Interviewer: The target is a phage portal protein from Paenibacillus, possibly just one domain of it, and the binder is a 63-residue minibinder.

Target sequence: MISEDIKSGMLARLEELEPGYGRYNEQMPGDAQKPAFLVSLVDSTQQKEINRRYRRSMTFAIQFFPDPGSLTQRADCLRMGERLYSQLECVVSDNILYRGSGMKYEVVDEELQFNISFSIRLIHEQETVPSLMETIEQEGHIR

Starting design: NISGLTDEELLEKALRYFHEDNKRGFKKLGKKPLTLEEYSEQNRELIYLDVIDDPDEIAKIVQ

Here is the predicted structure of the unmutated complex.
Amino acid sequence: MISEDIKSGMLARLEELEPGYGRYNEQMPGDAQKPAFLVSLVDSTQQKEINRRYRRSMTFAIQFFPDPGSLTQRADCLRMGERLYSQLECVVSDNILYRGSGMKYEVVDEELQFNISFSIRLIHEQETVPSLMETIEQEGHIR
Amino acid sequence: NISGLTDEELLEKALRYFHEDNKRGFKKLGKKPLTLEEYSEQNRELIYLDVIDDPDEIAKIVQ
């Protein structure tokens, strides 16, 4: 569940940056208090490498909904986008550091749309006898 | 491996090398970095497999 661990690290980082803002995982209720963040997994790909290694690349979307009472909502979004570029370079979950990359943002209809990716290398144990096998996915560590 | 080191010697150098960058990441967040022992427990197998057959990684580690 690496995608949930990374998302958890991002939500924790967003809490550190703005403790009073709403934070939502995948779904945001229609009556959610704003300002708020919504974090969702957009894309996950996996490619086999050598020696039982796999590369998993995950792209997340962070939507920022500014204060509806603000007179400067677009500027608030632009400022937040620049802030996330610097503040999401690293996140931590369960003492594991994840490094973000591939960042971009745009402001659409007074809402920030921010994208960030994480590329993780994983090691899969070889399967043995199915009746004795556990499915094991070792979590990857970004150096 | 091509380093001239035993596999264990190479792994020890690799863990120390990459641990320094990991510490920088934790410090950037204002968090206490992992010790080398904690980092090694977390990353030993992945770091070994990353470097054992990669001449460019080996060169960075052994100078």
């Amino acid at each position: 569940m690496i995608s949930e661990d990374i998302k958890s690290g991002m939500l924790a980082r967003l809490e550190e940056l703005e403790p009073g803002y709403g934070r939502y995982n995948e779904q945001m209720p229609g009556d959610a208090q704003k300002p708020a963040f919504l974090v969702s997994l957009v894309d996950s790909t996996q490619q086999k490498e050598i020696n039982r290694r796999y590369r998993r690349s995950m792209t997340f979307a962070i939507q920022f909904f500014p204060d509806p009472g603000s007179l400067t909502q677009r500027a608030d979004c632009l400022r937040m986008g620049e802030r996330l570029y610097s503040q999401l370079e690293c996140v931590v979950s369960d003492n594991i550091l994840y490094r973000g990359s591939g960042m971009k943002y745009e402001v659409v209809d007074e809402e920030l749309q921010f994208n960030i990716s994480f590329s993780i290398r994983l090691i899969h144990e070889q399967e043995t006898v199915p009746s004795l096998m556990e499915t094991i996915e070792q979590e990857g560590h970004i150096r | 491996n091509i380093s001239g080191l035993t596999d264990e010697e190479l792994l020890e150098k690799a863990l120390r090398y990459f641990h320094e960058d990991n510490k920088r990441g934790f410090k950037k967040l204002g968090k206490k970095p992992l010790t080398l022992e904690e980092y090694s427990e977390q990353n030993r197998e992945l770091i070994y497999l990353d470097v054992i057959d990669d001449p460019d990684e080996i060169a960075k580690i052994v100078q």

How does this design sit?

Designer: The structures and binding outcomes here are all computed, not measured. On the binder's first helix, F26 and L29 cover a patch around target V92, while D21 and K28 form salt bridges with target R99 and E89. The second helix lays L46 and L49 against target I123 and presents E45 and D50 to nearby target arginines.

Interviewer: Binder loop residue L34 rests on target N95. Q42, on the second helix, hydrogen-bonds to target H141 and the N95 backbone. Is L34->R + Q42->L an improvement on the start?

Designer: No, it is a predicted step backward, so the start remains the incumbent. Binder R34 bonds to the target's N95 backbone, but L42 only grazes target Q138 and E139. Losing glutamine's hydrogen bonds may contribute.

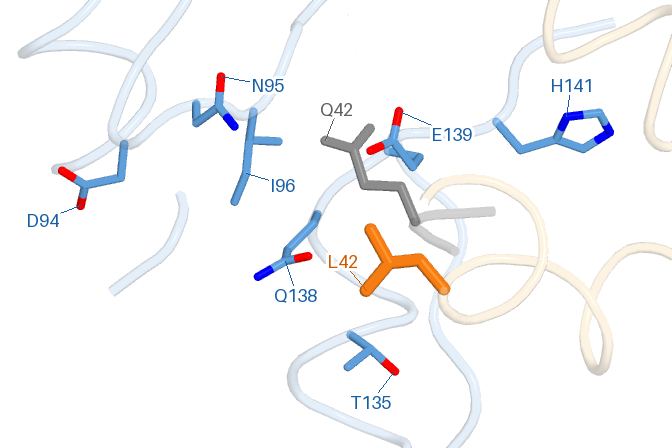
Q42->L, with the old side chain gray, the new one orange, and target residues including N95, Q138 and H141 blue. Only one of the repeated predictions is pictured each time, with dashes for its possible hydrogen bonds; only those that persist from model to model count as bonds in the text.

Interviewer: Binder F26 lies against target V92, N95 and L97, and Q42 has those hydrogen bonds. Does binding survive F26->K + Q42->R intact?

Designer: No, predicted binding weakens sharply, and no reliable pose emerges. Lysine probably suits that nonpolar patch poorly, but either replacement could be responsible.

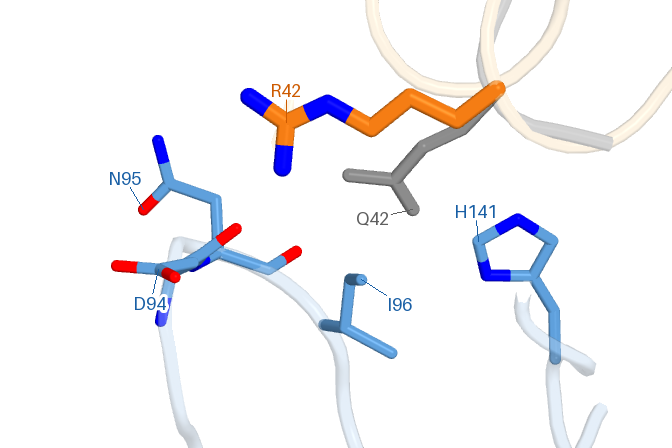
Q42->R near target N95 and H141, with the candidate laid onto the earlier pose.

Interviewer: On the third helix, binder E57 pairs with target R143, while Q42 still holds target N95 and H141. Does Q42->L + E57->R outperform the incumbent?

Designer: Yes, it is predicted to, and it becomes the incumbent. L42 merely brushes target H141, and R57 has no stable partner. Elsewhere some contacts go, but binder L46 and D53 gain packing on target R53, and D53 adds a salt bridge there and touches target I50. Those gains may outweigh the losses.

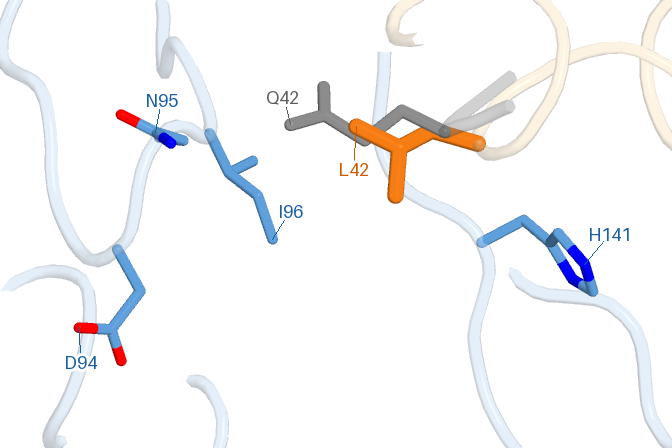
Q42->L beside target N95, I96 and H141.

Interviewer: With binder L42 just brushing target H141, is the reversal L42->Q predicted to improve on the incumbent?

Designer: Yes, it is a predicted improvement and carries forward, with R57 retained. The pose shifts, Q42 regains its hydrogen bond to the target's N95 backbone, and binder E45 no longer sits near the like-charged target E125. Both changes plausibly help; leucine's side chain cannot make that bond.

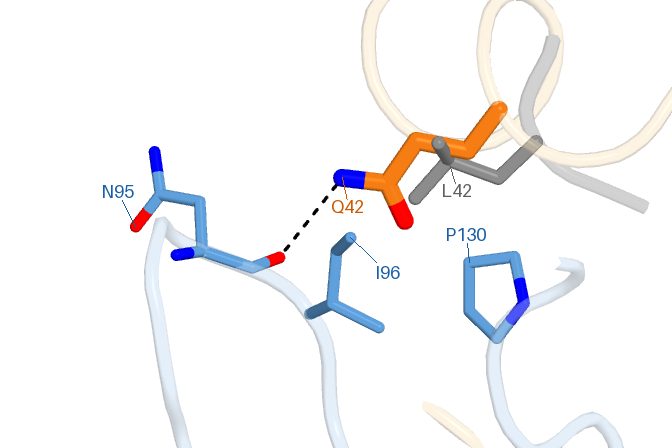
L42->Q beside target N95, I96 and P130.

Interviewer: Binder E45 forms a salt bridge with target R52 and touches I123. Is E45->W an improvement?

Designer: No, a step backward in the prediction. The pose moves, and tryptophan lies against target V129 and M133. That nonpolar packing apparently fails to repay the lost charge pair.

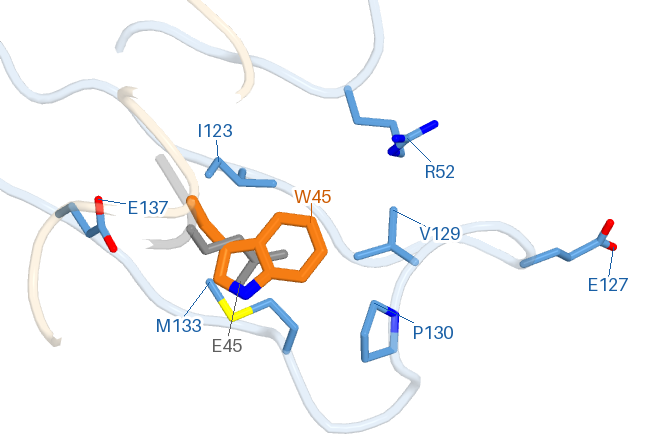
E45->W among target R52, I123, V129 and M133.

Interviewer: Binder L46 nestles against target R53, R121 and I123. Does binding survive L46->M intact?

Designer: Yes, modelled binding is about the same, so the incumbent stays. Methionine keeps those partners and adds target L122, while binder D53 loses its packing on target R53. A similarly sized nonpolar side chain seems to do the same job.

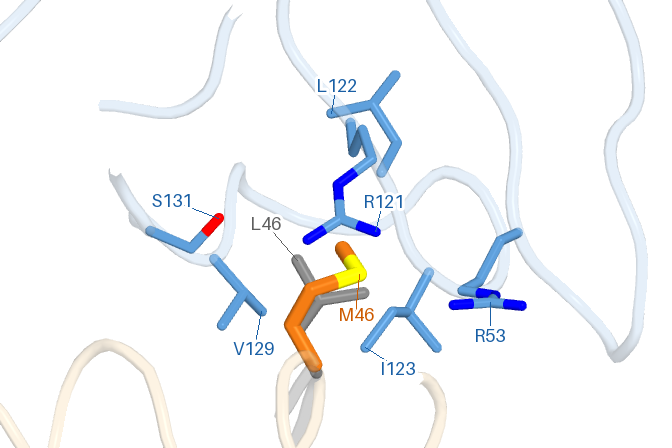
L46->M against target R53, R121, L122 and I123.

Interviewer: Binder L29 contacts target R13, C90, V91 and V92, while N43, on the second helix, has no steady partner. Does L29->H + N43->M outperform the incumbent?

Designer: No, it is predicted to underperform badly. H29 keeps those contacts and hydrogen-bonds to the target backbone at C90 and V92, while M43 stays unengaged. The contacts don't explain the drop. Burying a polar ring may be costly, but M43 could also matter.

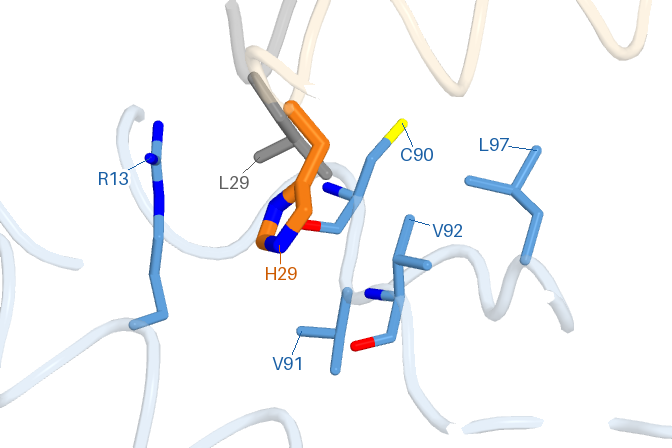
L29->H beside target R13, C90, V91 and V92.

Interviewer: L29->R + Y39->R replaces that same packed leucine and a second-helix tyrosine with no lasting target contact. Is this candidate predicted to be an improvement?

Designer: No, a large predicted step backward, with no dependable pose. Arginine at binder position 29 would bring positive charge to a largely nonpolar patch beside target R13, a plausible cause that the pair cannot isolate.

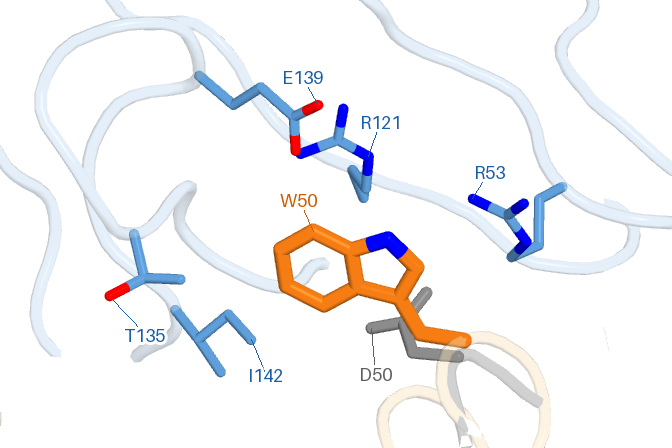
L29->R near target R13, C90 and V92, with the candidate laid onto the earlier pose.

Interviewer: Binder D50 makes salt bridges with target R53 and R121. Is D50->W an improvement?

Designer: No, computed binding is worse. Tryptophan meets target T135 and I142 instead. Despite extra packing elsewhere, the arginines probably favor a negative partner.

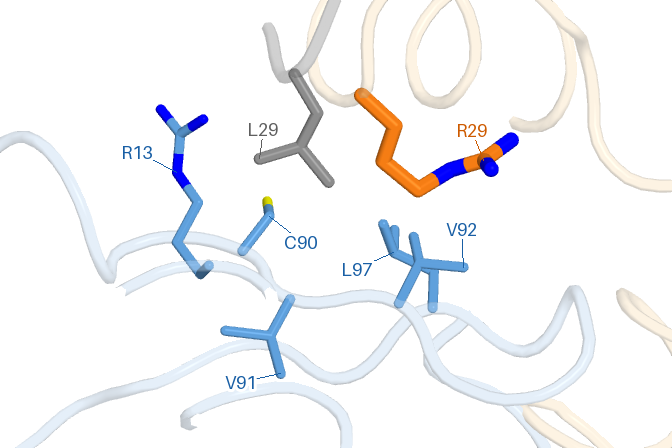
D50->W among target R53, R121, T135 and I142.

Interviewer: On the first helix, binder G25 skims target C90, L97 and R99, and D50 has its arginine partners. Does binding survive G25->P + D50->F intact?

Designer: No, it is expected to weaken greatly. P25 presses on target C90 and L97, and F50 on target R53, M133 and I136. The aspartate's salt bridges disappear, and binder L29 loses target V91 and V92. Proline may also distort the helix, so both replacements are suspect.

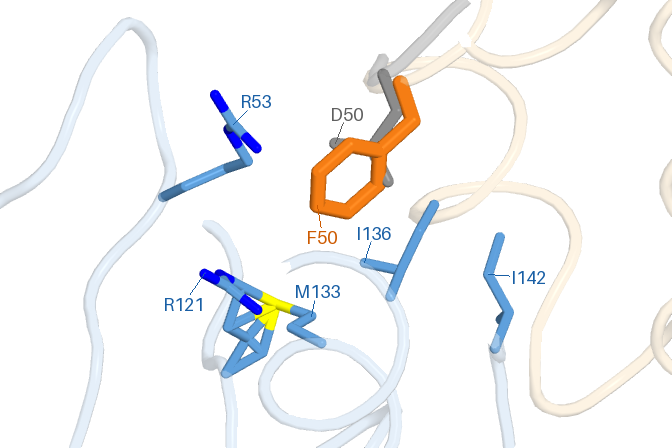
D50->F among target R53, R121, M133 and I136.

Interviewer: In the incumbent, binder F26 covers target V92 and L97. Does F26->H outperform it?

Designer: No, it underperforms by a wide predicted margin. The pose shifts, and histidine only grazes target V92, N95 and L97. This lone replacement suggests that a smaller, more polar ring cannot cover the patch as phenylalanine does.

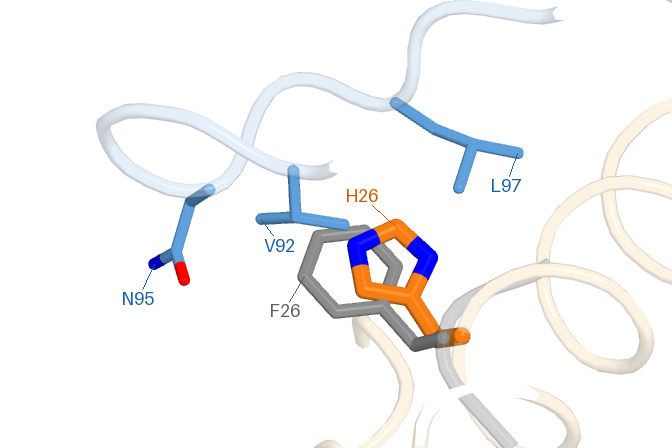
F26->H beside target V92, N95 and L97.

Interviewer: Binder F18, on the first helix, now has no consistent target contact. Is F18->Y predicted to be an improvement?

Designer: No, the predictions are roughly equal. Tyrosine lightly touches target R143, and binder L34 loses target N95. The added hydroxyl seems too peripheral to matter.

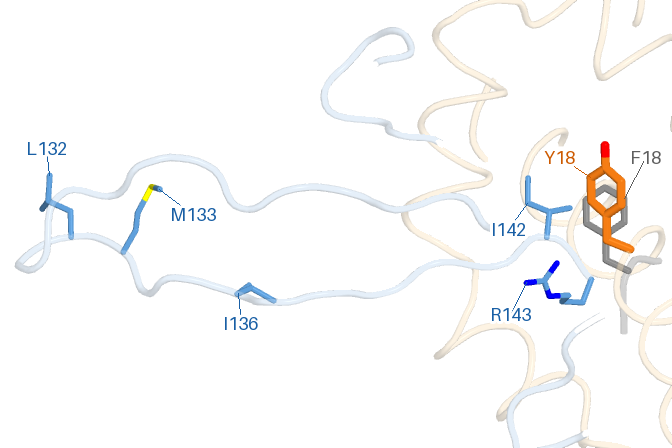
F18->Y near target I136, I142 and R143.

Interviewer: Binder D21 holds target R99 through a salt bridge and a backbone hydrogen bond, and F26 covers target V92 and L97. Is D21->I + F26->M an improvement?

Designer: No, a major step backward in predicted binding. The candidate cannot be placed with confidence. Removing the charge, the aromatic ring or both may be the cause.

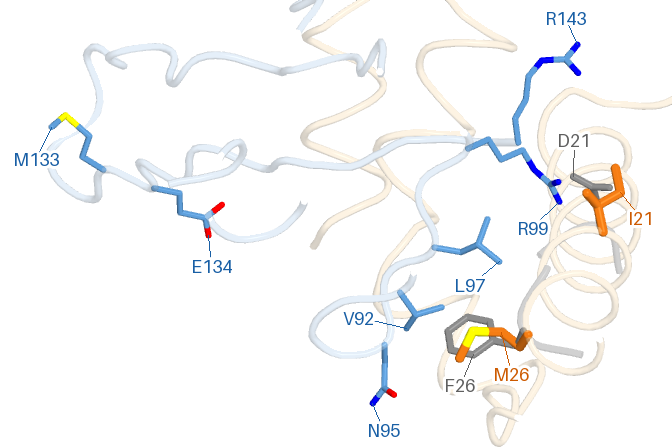
D21->I + F26->M near target V92, L97 and R99.

Interviewer: Binder I61, on the third helix, has no stable target contact. Does binding survive I61->V intact?

Designer: Yes, predicted binding is about unchanged. The pose shifts, but valine is also unengaged, which probably explains why trimming the side chain matters little.

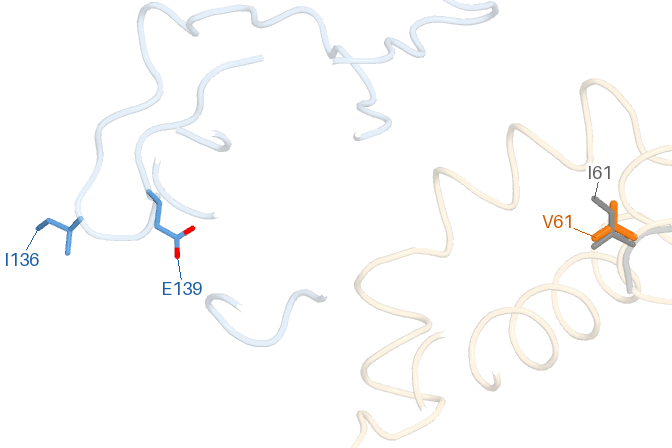
I61->V with target I136 and E139.

Interviewer: Binder L29 still sits against target R13, C90, V91 and V92. Does L29->V outperform the incumbent?

Designer: No, they are predicted to perform alike. In a shifted pose, valine keeps all but target V91. Binder F26 gains target N95, and binder K31 loses its salt bridge to target E16. A smaller nonpolar side chain appears sufficient.

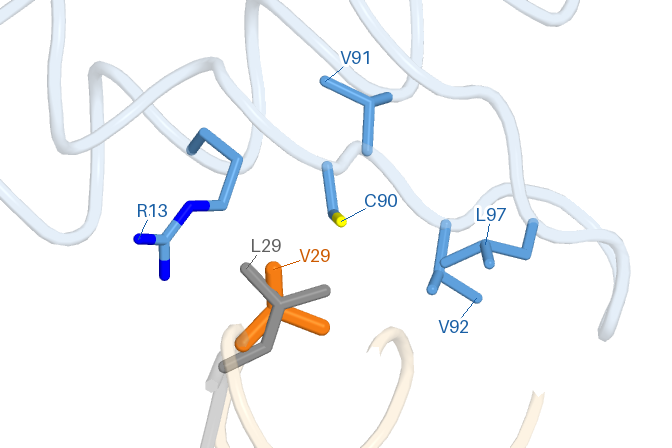
L29->V beside target R13, C90, V91 and V92.

Interviewer: Back at the binder's unengaged I61, is I61->E predicted to be an improvement?

Designer: No, computed binding is roughly equal. The pose moves and binder L34 leaves target N95, but glutamate finds no steady partner, so its charge presumably has little to act on.

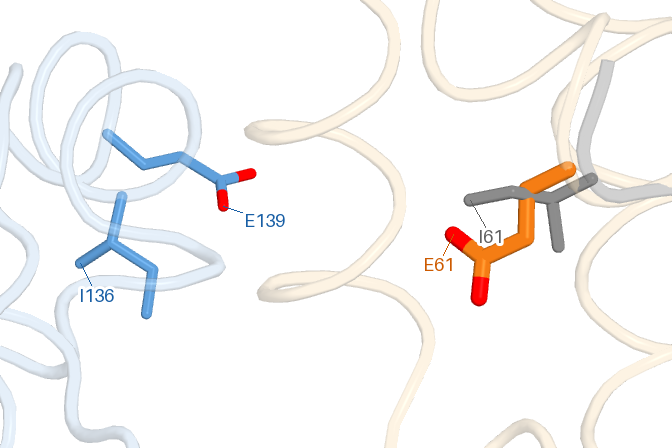
I61->E with target I136 and E139.

Interviewer: Binder E45 still pairs with target R52 and touches I123. Is E45->Y an improvement?

Designer: No, a predicted step backward. The pose shifts, and tyrosine keeps target I123 but cannot form the salt bridge. As with tryptophan, the missing charge is the likely cost.

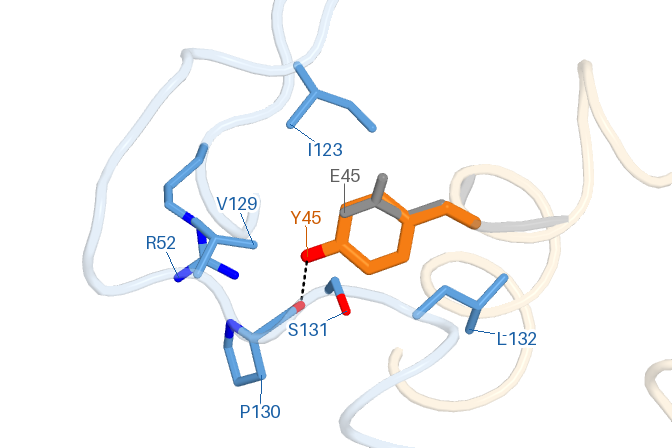
E45->Y near target R52 and I123, with the old binder laid onto the new pose.

Interviewer: Binder R24, on the first helix, has no lasting target contact, while F26 rests on target V92 and L97. Does binding survive R24->K + F26->L intact?

Designer: No, modelled binding weakens severely, leaving no trustworthy pose. Every candidate replacing F26 fares much worse, which points toward the lost phenyl ring, though R24->K may contribute.

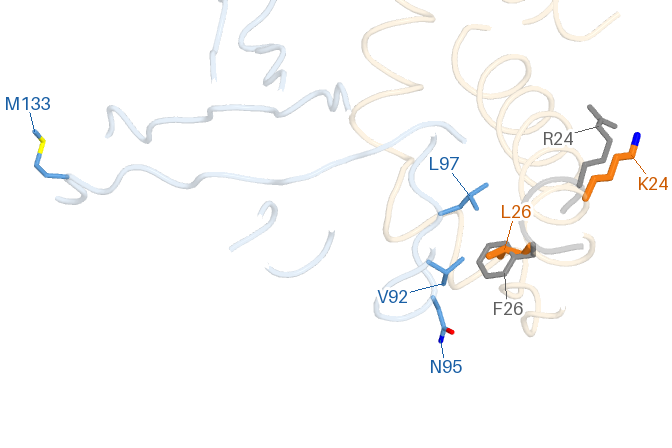
R24->K + F26->L near target V92, N95 and L97.

Interviewer: Which design is best overall?

Designer: The incumbent established by L42->Q: NISGLTDEELLEKALRYFHEDNKRGFKKLGKKPLTLEEYSEQNRELIYLDVIDDPDRIAKIVQ

It differs from the start only by E57->R and is predicted to bind far better, with a confidently modelled interface. That isolates the replacement, but its contacts don't explain the gain: R57 gives up the salt bridge to target R143 and has no steady target partner.

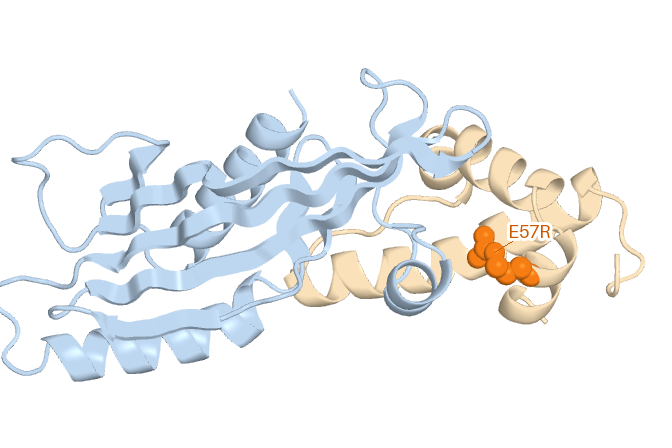
The final complex, with the target pale blue, the binder pale orange and the E57->R side chain as orange spheres.

Interviewer: What does this target want from a binder?

Designer: The predictions favor nonpolar packing bordered by matching charges. On the binder's first helix, that means phenylalanine at 26 over target V92 and L97, and leucine or valine at 29. Binder D21 and K28 pair with target R99 and E89, though neither is tested alone.

On the second helix, they favor glutamine at 42 for the target's N95 backbone, and leucine or methionine at 46, alongside L49, over target I123. Acidic side chains at binder positions 45, 50 and 53 meet the target's R52, R53 and R121. Arginine is favored over glutamate at binder position 57, while 18 and 61 tolerate the replacements tried.

The predictions argue against histidine at 26 and against trading the acids at 45 or 50 for aromatic bulk. Less certainly, because the evidence comes from paired replacements, they disfavor lysine, methionine or leucine at 26 and polar or charged side chains at 29.